# Side-chain edits in a minibinder against a rapeseed lipid-transfer protein

The starting design was an 88-residue helical minibinder that laid its first and third helices against non-specific lipid-transfer protein 2 from Brassica napus. All structures and effects on binding here were computed, and none was measured.

Target sequence: ALSCGTVSGYVAPCIGYLTQNGPLPRGCCTGVTNLNNMARTTPDRQQACRCLVGAANSFPTLNAARAAGLPKACGVNIPYKISKSTNCNSVR

Starting binder: MSLAERKEFTRGGVANLIEEIESLERQFRGRNPEAARRLRELLRRARRLLREIEAAGARRRAVARFERRFERLMMGVLEVVRADSLAQ

Here is the predicted structure of the unmutated complex.
Amino acid sequence: ALSCGTVSGYVAPCIGYLTQNGPLPRGCCTGVTNLNNMARTTPDRQQACRCLVGAANSFPTLNAARAAGLPKACGVNIPYKISKSTNCNSVR
Amino acid sequence: MSLAERKEFTRGGVANLIEEIESLERQFRGRNPEAARRLRELLRRARRLLREIEAAGARRRAVARFERRFERLMMGVLEVVRADSLAQ
Repeated sequence: ALSCGTVSGYVAPCIGYLTQNGPLPRGCCTGVTNLNNMARTTPDRQQACRCLVGAANSFPTLNAARAAGLPKACGVNIPYKISKSTNCNSVR
Repeated sequence: MSLAERKEFTRGGVANLIEEIESLERQFRGRNPEAARRLRELLRRARRLLREIEAAGARRRAVARFERRFERLMMGVLEVVRADSLAQ
């Protein structure tokens, strides 16, 4: 099963971009791509969503616009918004 | 992916993480010295891992160990930033 430790690990290189408003590093987009590729089934995508929502809630300084726009910024088609409030049960 | 591809992916990921740690450490230096110190420790570990990956062949057990160490480093970076974020 896809663990939240694994999910968070993939997007760890994004954390400066998301909380310190720095540039978008290549390692961040590589991680987003890999996470998307690992989440192949609906349950996996829902679990990844729950992990990312939980992580987002763990960082009060999170830039909400950057988080929500991250899949598009990396050119990755993730079927949900990365936010503190995304409804992961609706992810197909 | 082949073992060689997994090894190269991990090497690149560690190199990218080193750059992120360096950037974060600079940002925390004057504002959160404890976070900066923790990042410097993680940086030393990441640099050691990079050297080991570069010296190793693409054997299954070695590559798997590199991947686990990479994951632990990434989680460590997240924890440092999370602690700082919560303190603000």

On binder helix 1, Phe9 met target Asn34, Asn16 met target Gly27, Glu20 lay against target Pro13, and Gln27 and Phe28 touched target Gln20. On helix 3, Met74, Met75 and Leu78 covered target Ser8, Gly9, Ala12 and Ile15. The binder's end, from Val81 to Gln88, followed the target from Ser58 to Thr61. This design served as the first lead.

## 1. Isoleucine in place of Glu20, arginine in place of Val81

This pair was predicted to reduce affinity sharply. Glu20 had hydrogen-bonded to the backbone of target Gly16, and Val81 had rested on target Ile15 and Phe59. The variant could not be placed reliably. Losing the hydrogen bond or putting a charge into a nonpolar patch could each have hurt.

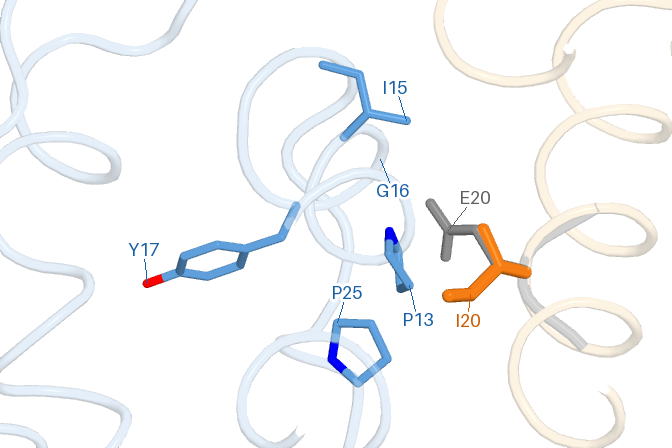
Isoleucine (orange) in place of Glu20 (gray), overlaid on the earlier design's pose, with target residues including Pro13 and Gly16 in blue. Each close-up shows one of several predicted models, with close polar atoms joined by dashes; a bond that most other predictions lack is treated as absent in the text.

## 2. Aspartate in place of both Glu20 and Glu71

In the models, this variant bound far less tightly than the current lead, and its position was uncertain. Aspartate keeps the charge but is one carbon shorter, so residue 20 may have fallen short of target Gly16. Glu71 had only grazed target Gly5, though its edit may also have contributed.

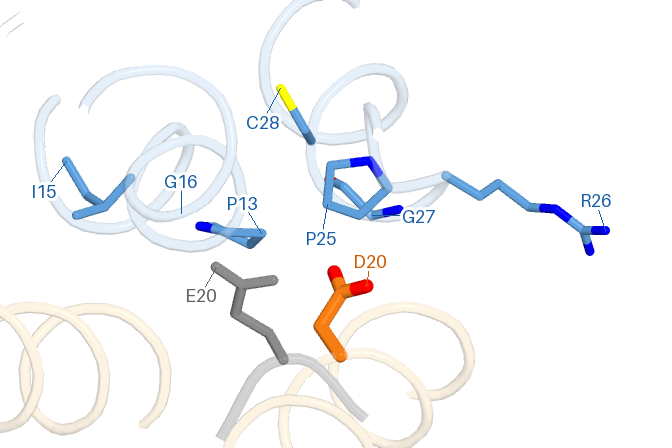
Aspartate in place of Glu20, near target Pro13, Ile15 and Gly16.

## 3. Isoleucine in place of Leu24, tyrosine in place of Phe28

With these edits, the predicted interaction was greatly weakened. Leu24 had lightly touched target Ile15, Gly16 and Gln20, while Phe28 leaned on that same glutamine. No dependable arrangement emerged to show whether the altered branching or the added hydroxyl was responsible.

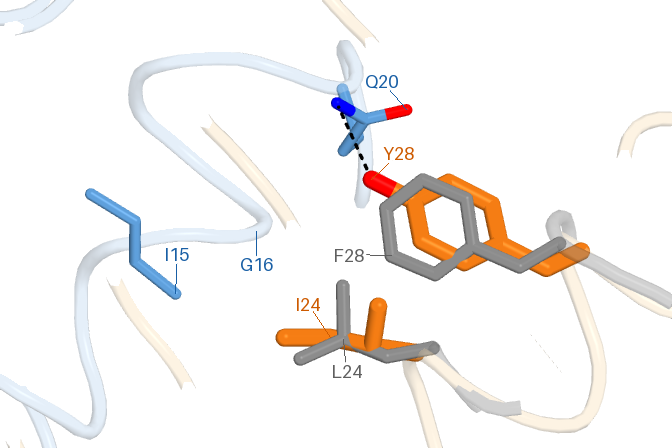
Isoleucine in place of Leu24 and tyrosine in place of Phe28, with target Ile15, Gly16 and Gln20.

## 4. Tyrosine in place of Ser23

One would expect this variant to bind much more tightly than the current lead. Serine had made no lasting contact, whereas tyrosine reached Gly22 and Pro23 in a target loop. Aromatic rings sit well against proline and the exposed backbone of glycine, which probably explained the gain. The edit was carried forward.

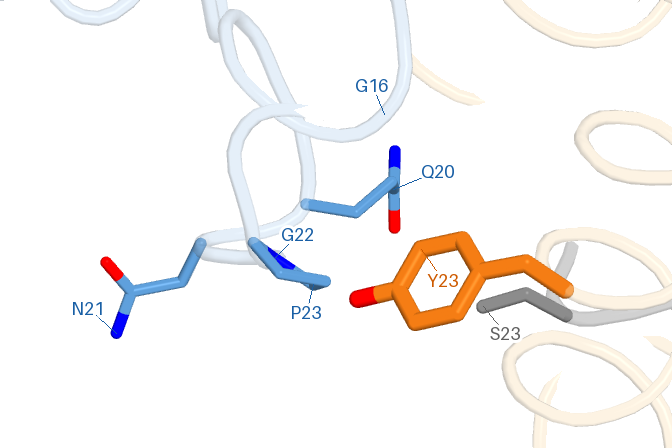
Tyrosine in place of Ser23, beside target Gln20, Gly22 and Pro23.

## 5. Alanine in place of Val81

This edit was computed to be roughly neutral for affinity. Alanine kept the contact with target Phe59 but lost target Ile15. Binder Leu24 now met that isoleucine, and Tyr23 reached target Gly16, perhaps compensating. The current lead kept valine.

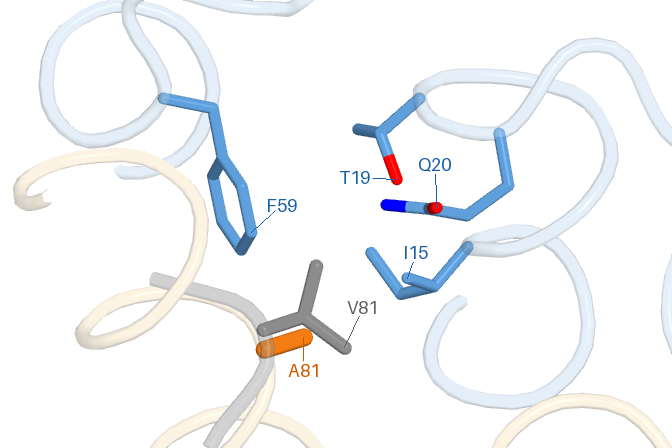
Alanine in place of Val81, with target Ile15 and Phe59.

## 6. Asparagine in place of Gln88

This variant was predicted to bind far less tightly than the current lead. The binder's terminal glutamine had lain against target Thr61, which the shorter asparagine hardly reached. Length may have mattered, although so small a contact change did not fully explain the drop.

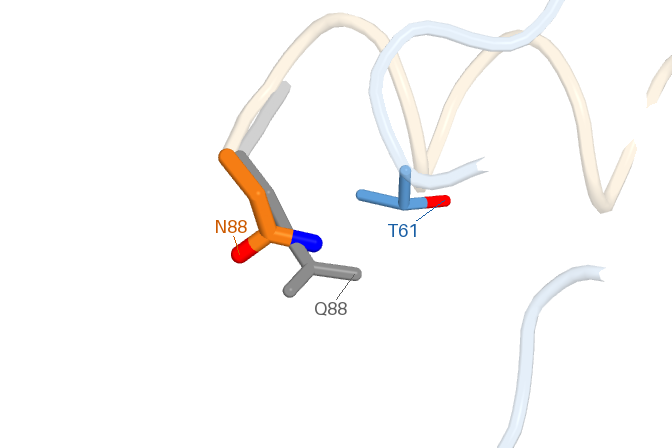
Asparagine in place of Gln88, next to target Thr61.

## 7. Tryptophan in place of Arg82

Here the modelled interaction was severely weakened. Arginine had run along target Ser58 and Phe59, and the variant had no trustworthy placement. A broad, rigid ring may not have fitted where a flexible chain had.

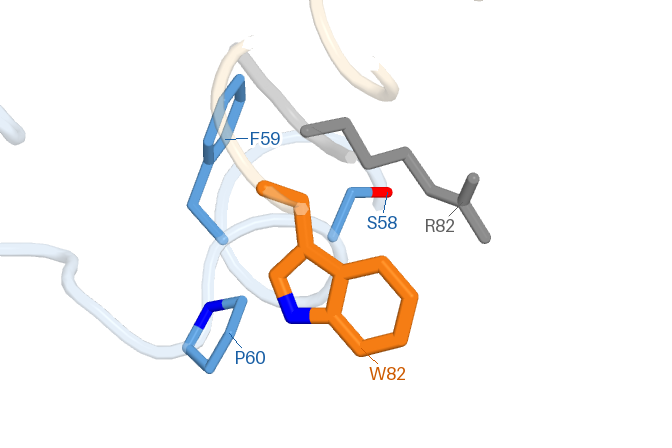
Tryptophan in place of Arg82, with target Ser58, Phe59 and Pro60.

## 8. Tyrosine in place of Phe28, alanine in place of Leu86

Much weaker binding than the current lead's would be expected from this pair. Residue 28 traded packing against target Gln20 for a hydrogen bond to it, while alanine gave up most of leucine's contact with target Pro60. Uncovering the proline was a plausible cause, but Tyr28 had also appeared in variant 3, and neither edit was tried alone.

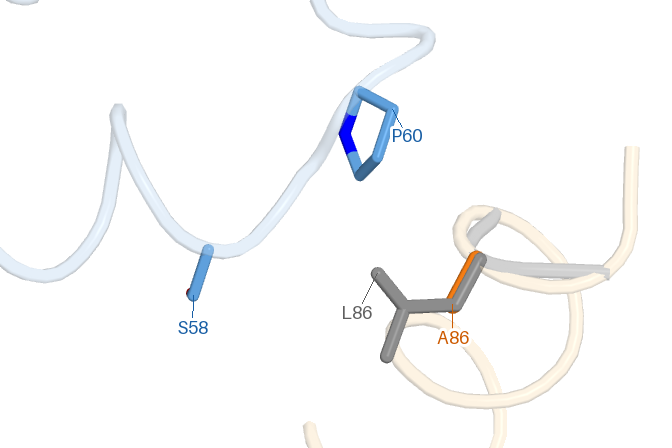
Alanine in place of Leu86, near target Ser58 and Pro60.

## 9. Valine in place of Leu78

This edit brought a large loss of predicted affinity. Leucine had spanned target Ser8, Ala12, Ile15 and Phe59, bridging a helix and a loop. Valine retained only target Ala12 and was apparently too short to fill this largely nonpolar site.

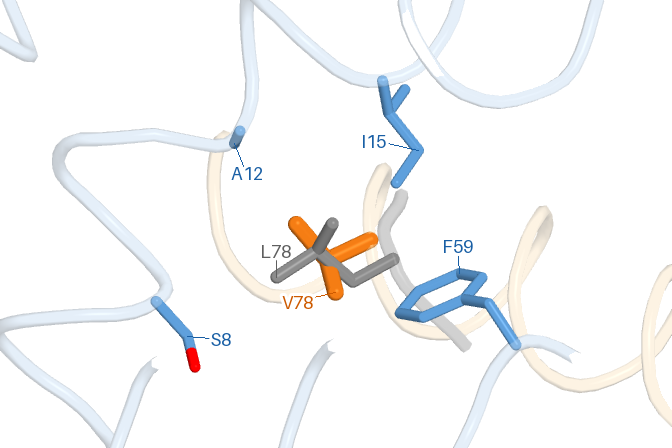
Valine in place of Leu78, facing target Ser8, Ala12, Ile15 and Phe59.

## 10. Isoleucine in place of Leu78

This variant was modelled as binding less tightly than the current lead, a milder loss than with valine. Isoleucine held target Ser8 and Ala12 but missed Ile15 and Phe59. Since it matches leucine in size, the site seemed to prefer leucine's shape, which branches farther from the backbone.

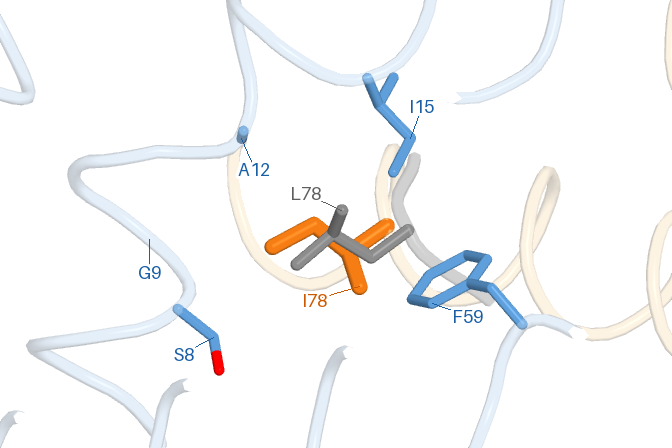
Isoleucine in place of Leu78, facing target Ser8, Ala12, Ile15 and Phe59.

## 11. Valine in place of Ser85

With this edit, the computed interaction became much weaker. Serine had touched target Phe59 and Thr61, hydrogen-bonding to the threonine's backbone and side chain. Valine has no hydroxyl to do this, a likely cause, although the variant's position was too uncertain to confirm it.

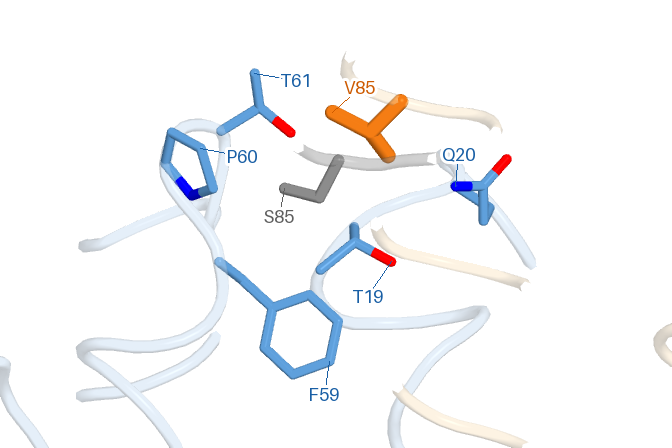
Valine in place of Ser85, near target Phe59, Pro60 and Thr61.

## 12. Valine in place of Phe28

One would expect this variant to bind far more weakly than the current lead. The phenyl ring had covered target Gln20, while valine made no consistent contact with the target. The position probably needed the ring's reach and flat face.

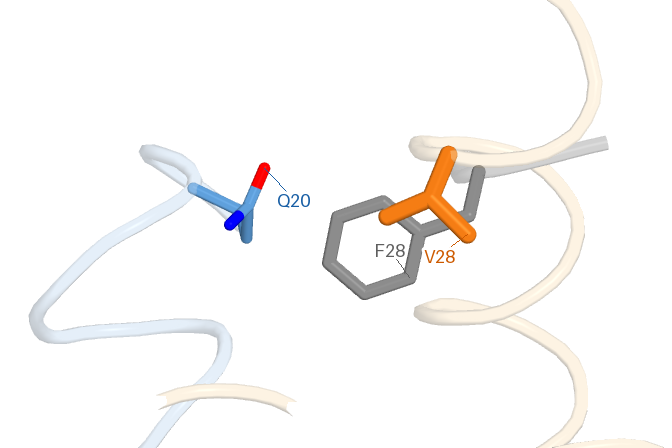
Valine in place of Phe28, with target Gln20.

## 13. Methionine in place of Phe9, glutamine in place of Arg38

Together these edits were predicted to enhance affinity. Phe9 had pressed against target Tyr10 and Asn34, whereas methionine only brushed the asparagine. Binder residue 38, on helix 2, had no stable target contact in either form. The contacts did not explain the gain, and neither edit could be credited alone. Both were carried forward.

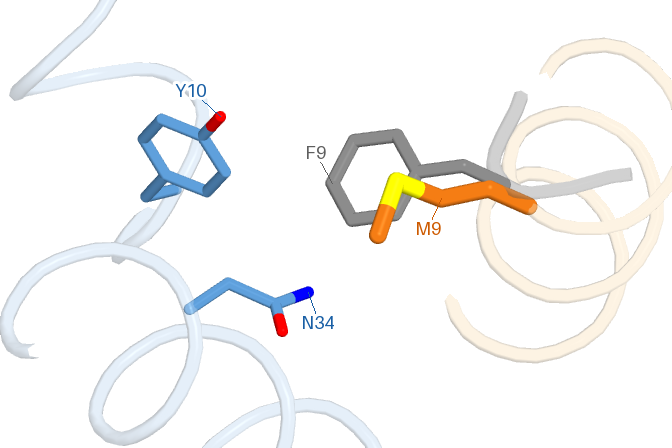
Methionine in place of Phe9, near target Tyr10 and Asn34.

## 14. Glycine in place of Met74

This variant was computed to bind much more tightly than the current lead. Methionine had sat on target Gly9 and Ala12, which glycine only skimmed, along with target Ser8. Elsewhere, binder Met9 gained packing against target Tyr10 and Met38, and its backbone hydrogen-bonded to that tyrosine. Binder Tyr23 lost its hydrogen bonds to the backbone of target Gln20 and Gly22, and its packing against the latter.

Glycine usually destabilizes a helix, but removing bulk here may have let the binder settle more favorably against the target. The edit was carried forward.

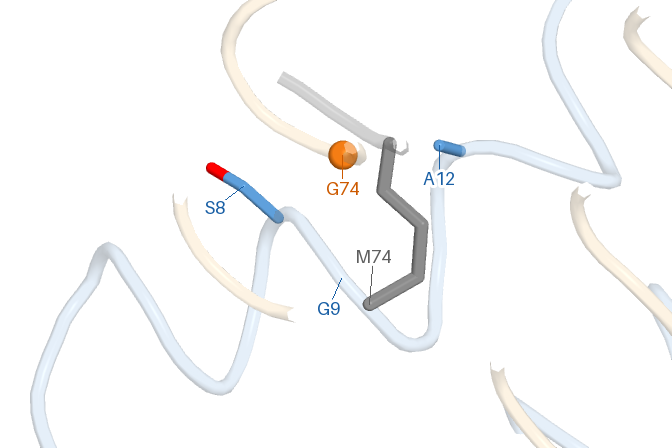
Glycine in place of Met74, opposite target Ser8, Gly9 and Ala12.

## 15. Isoleucine in place of Thr10, serine in place of Glu71

This pair left predicted affinity about the same. Binder residue 10 remained at the fringe of target Tyr10. Ser71 kept contact with target Gly5 but lost glutamate's packing and hydrogen bond with target Thr6. Binder Met9 also lost its backbone hydrogen bond, while Val77 gained contact with target Ala12, possibly offsetting the losses. Neither edit was kept.

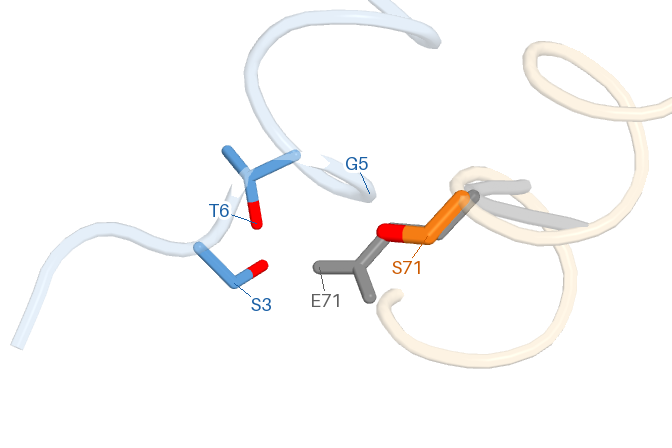
Serine in place of Glu71, with target Ser3, Gly5 and Thr6.

## 16. Methionine in place of Arg82

In the models, this variant bound about as tightly as the current lead. Methionine lay along target Ser58 and Phe59 as arginine had. Taken with the tryptophan result, this suggested that a slender, flexible chain mattered more than charge. Arginine stayed.

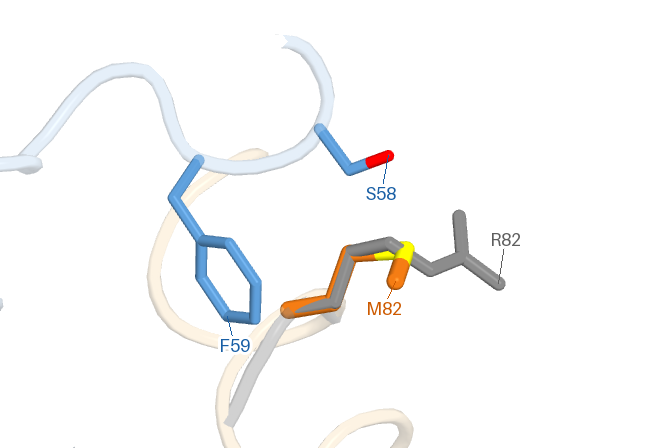
Methionine in place of Arg82, alongside target Ser58 and Phe59.

## 17. Threonine in place of Arg31

In this variant, the predicted interaction was essentially preserved. Arginine had hydrogen-bonded to target Gln20, and threonine made no persistent contact. That bond may have been worth little, as is common where water competes for polar groups. The edit was not kept.

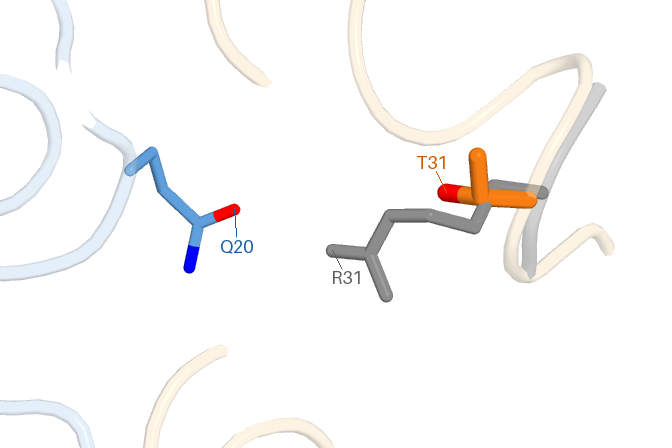
Threonine in place of Arg31, with target Gln20.

## 18. Isoleucine in place of Tyr23

One would expect this variant to bind about as well as the current lead. Isoleucine kept the contact with target Pro23 and added target Pro25. Binder Val81 also gained target Gln20, while Met75 lost target Gly5. Nonpolar bulk apparently served here even without a ring, but tyrosine was retained.

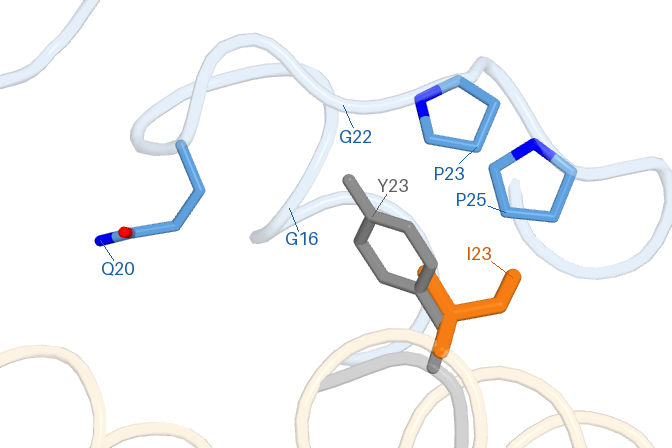
Isoleucine in place of Tyr23, near target Gly22, Pro23 and Pro25.

## 19. Glutamate in place of Asp84

This edit was modelled as close to neutral for affinity. Both acids made only glancing contact with target Gln20. Binder Ser85 lost its hydrogen bond to the backbone of target Thr61, and Gln88 lost its packing there, so those contacts seemed dispensable in this setting. Aspartate stayed.

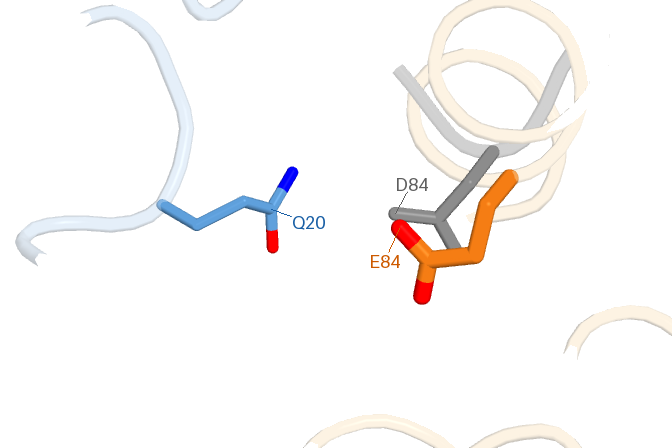
Glutamate in place of Asp84, near target Gln20.

## The final design and what this target wants

The best design was variant 14, which carried Met9, Tyr23, Gln38 and Gly74 and was predicted to bind far more tightly than the start.

Final binder: MSLAERKEMTRGGVANLIEEIEYLERQFRGRNPEAARQLRELLRRARRLLREIEAAGARRRAVARFERRFERLGMGVLEVVRADSLAQ

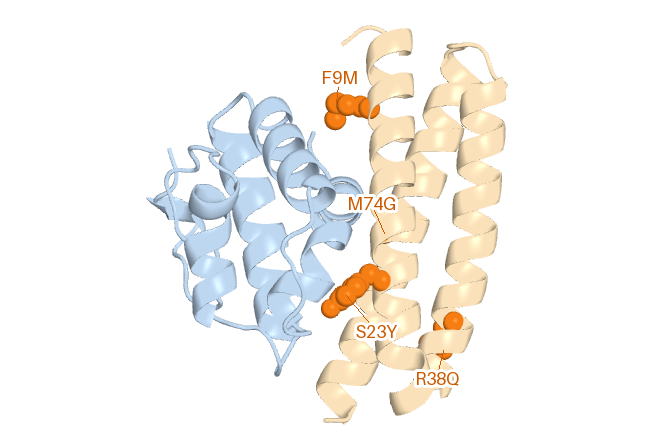
The final complex, with the target pale blue, the binder pale orange and the side chains that differ from the start as orange spheres.

On binder helix 3, the predictions favored leucine at 78, reaching target Ile15 and Phe59, with serine at 85 and glutamine at 88 beside target Thr61. They accepted a long, flexible chain at 82, charged or not, and valine or alanine at 81. At 74, facing small target residues, they strongly preferred glycine to methionine.

On helix 1, they favored phenylalanine at 28 against target Gln20, and tyrosine or isoleucine at 23 against target Pro23. Support for binder Glu20, Leu24, Leu86 and the Met9 and Gln38 combination came only from paired edits and was less certain. Binder positions 10, 31, 71 and 84 each tolerated an edit.

The predictions argued against branching next to the backbone at binder positions 78 and 85, a bulky ring at 82, and shorter side chains at 28 and 88. Even conservative edits could be costly, so reach and shape deserved as much attention as chemical class.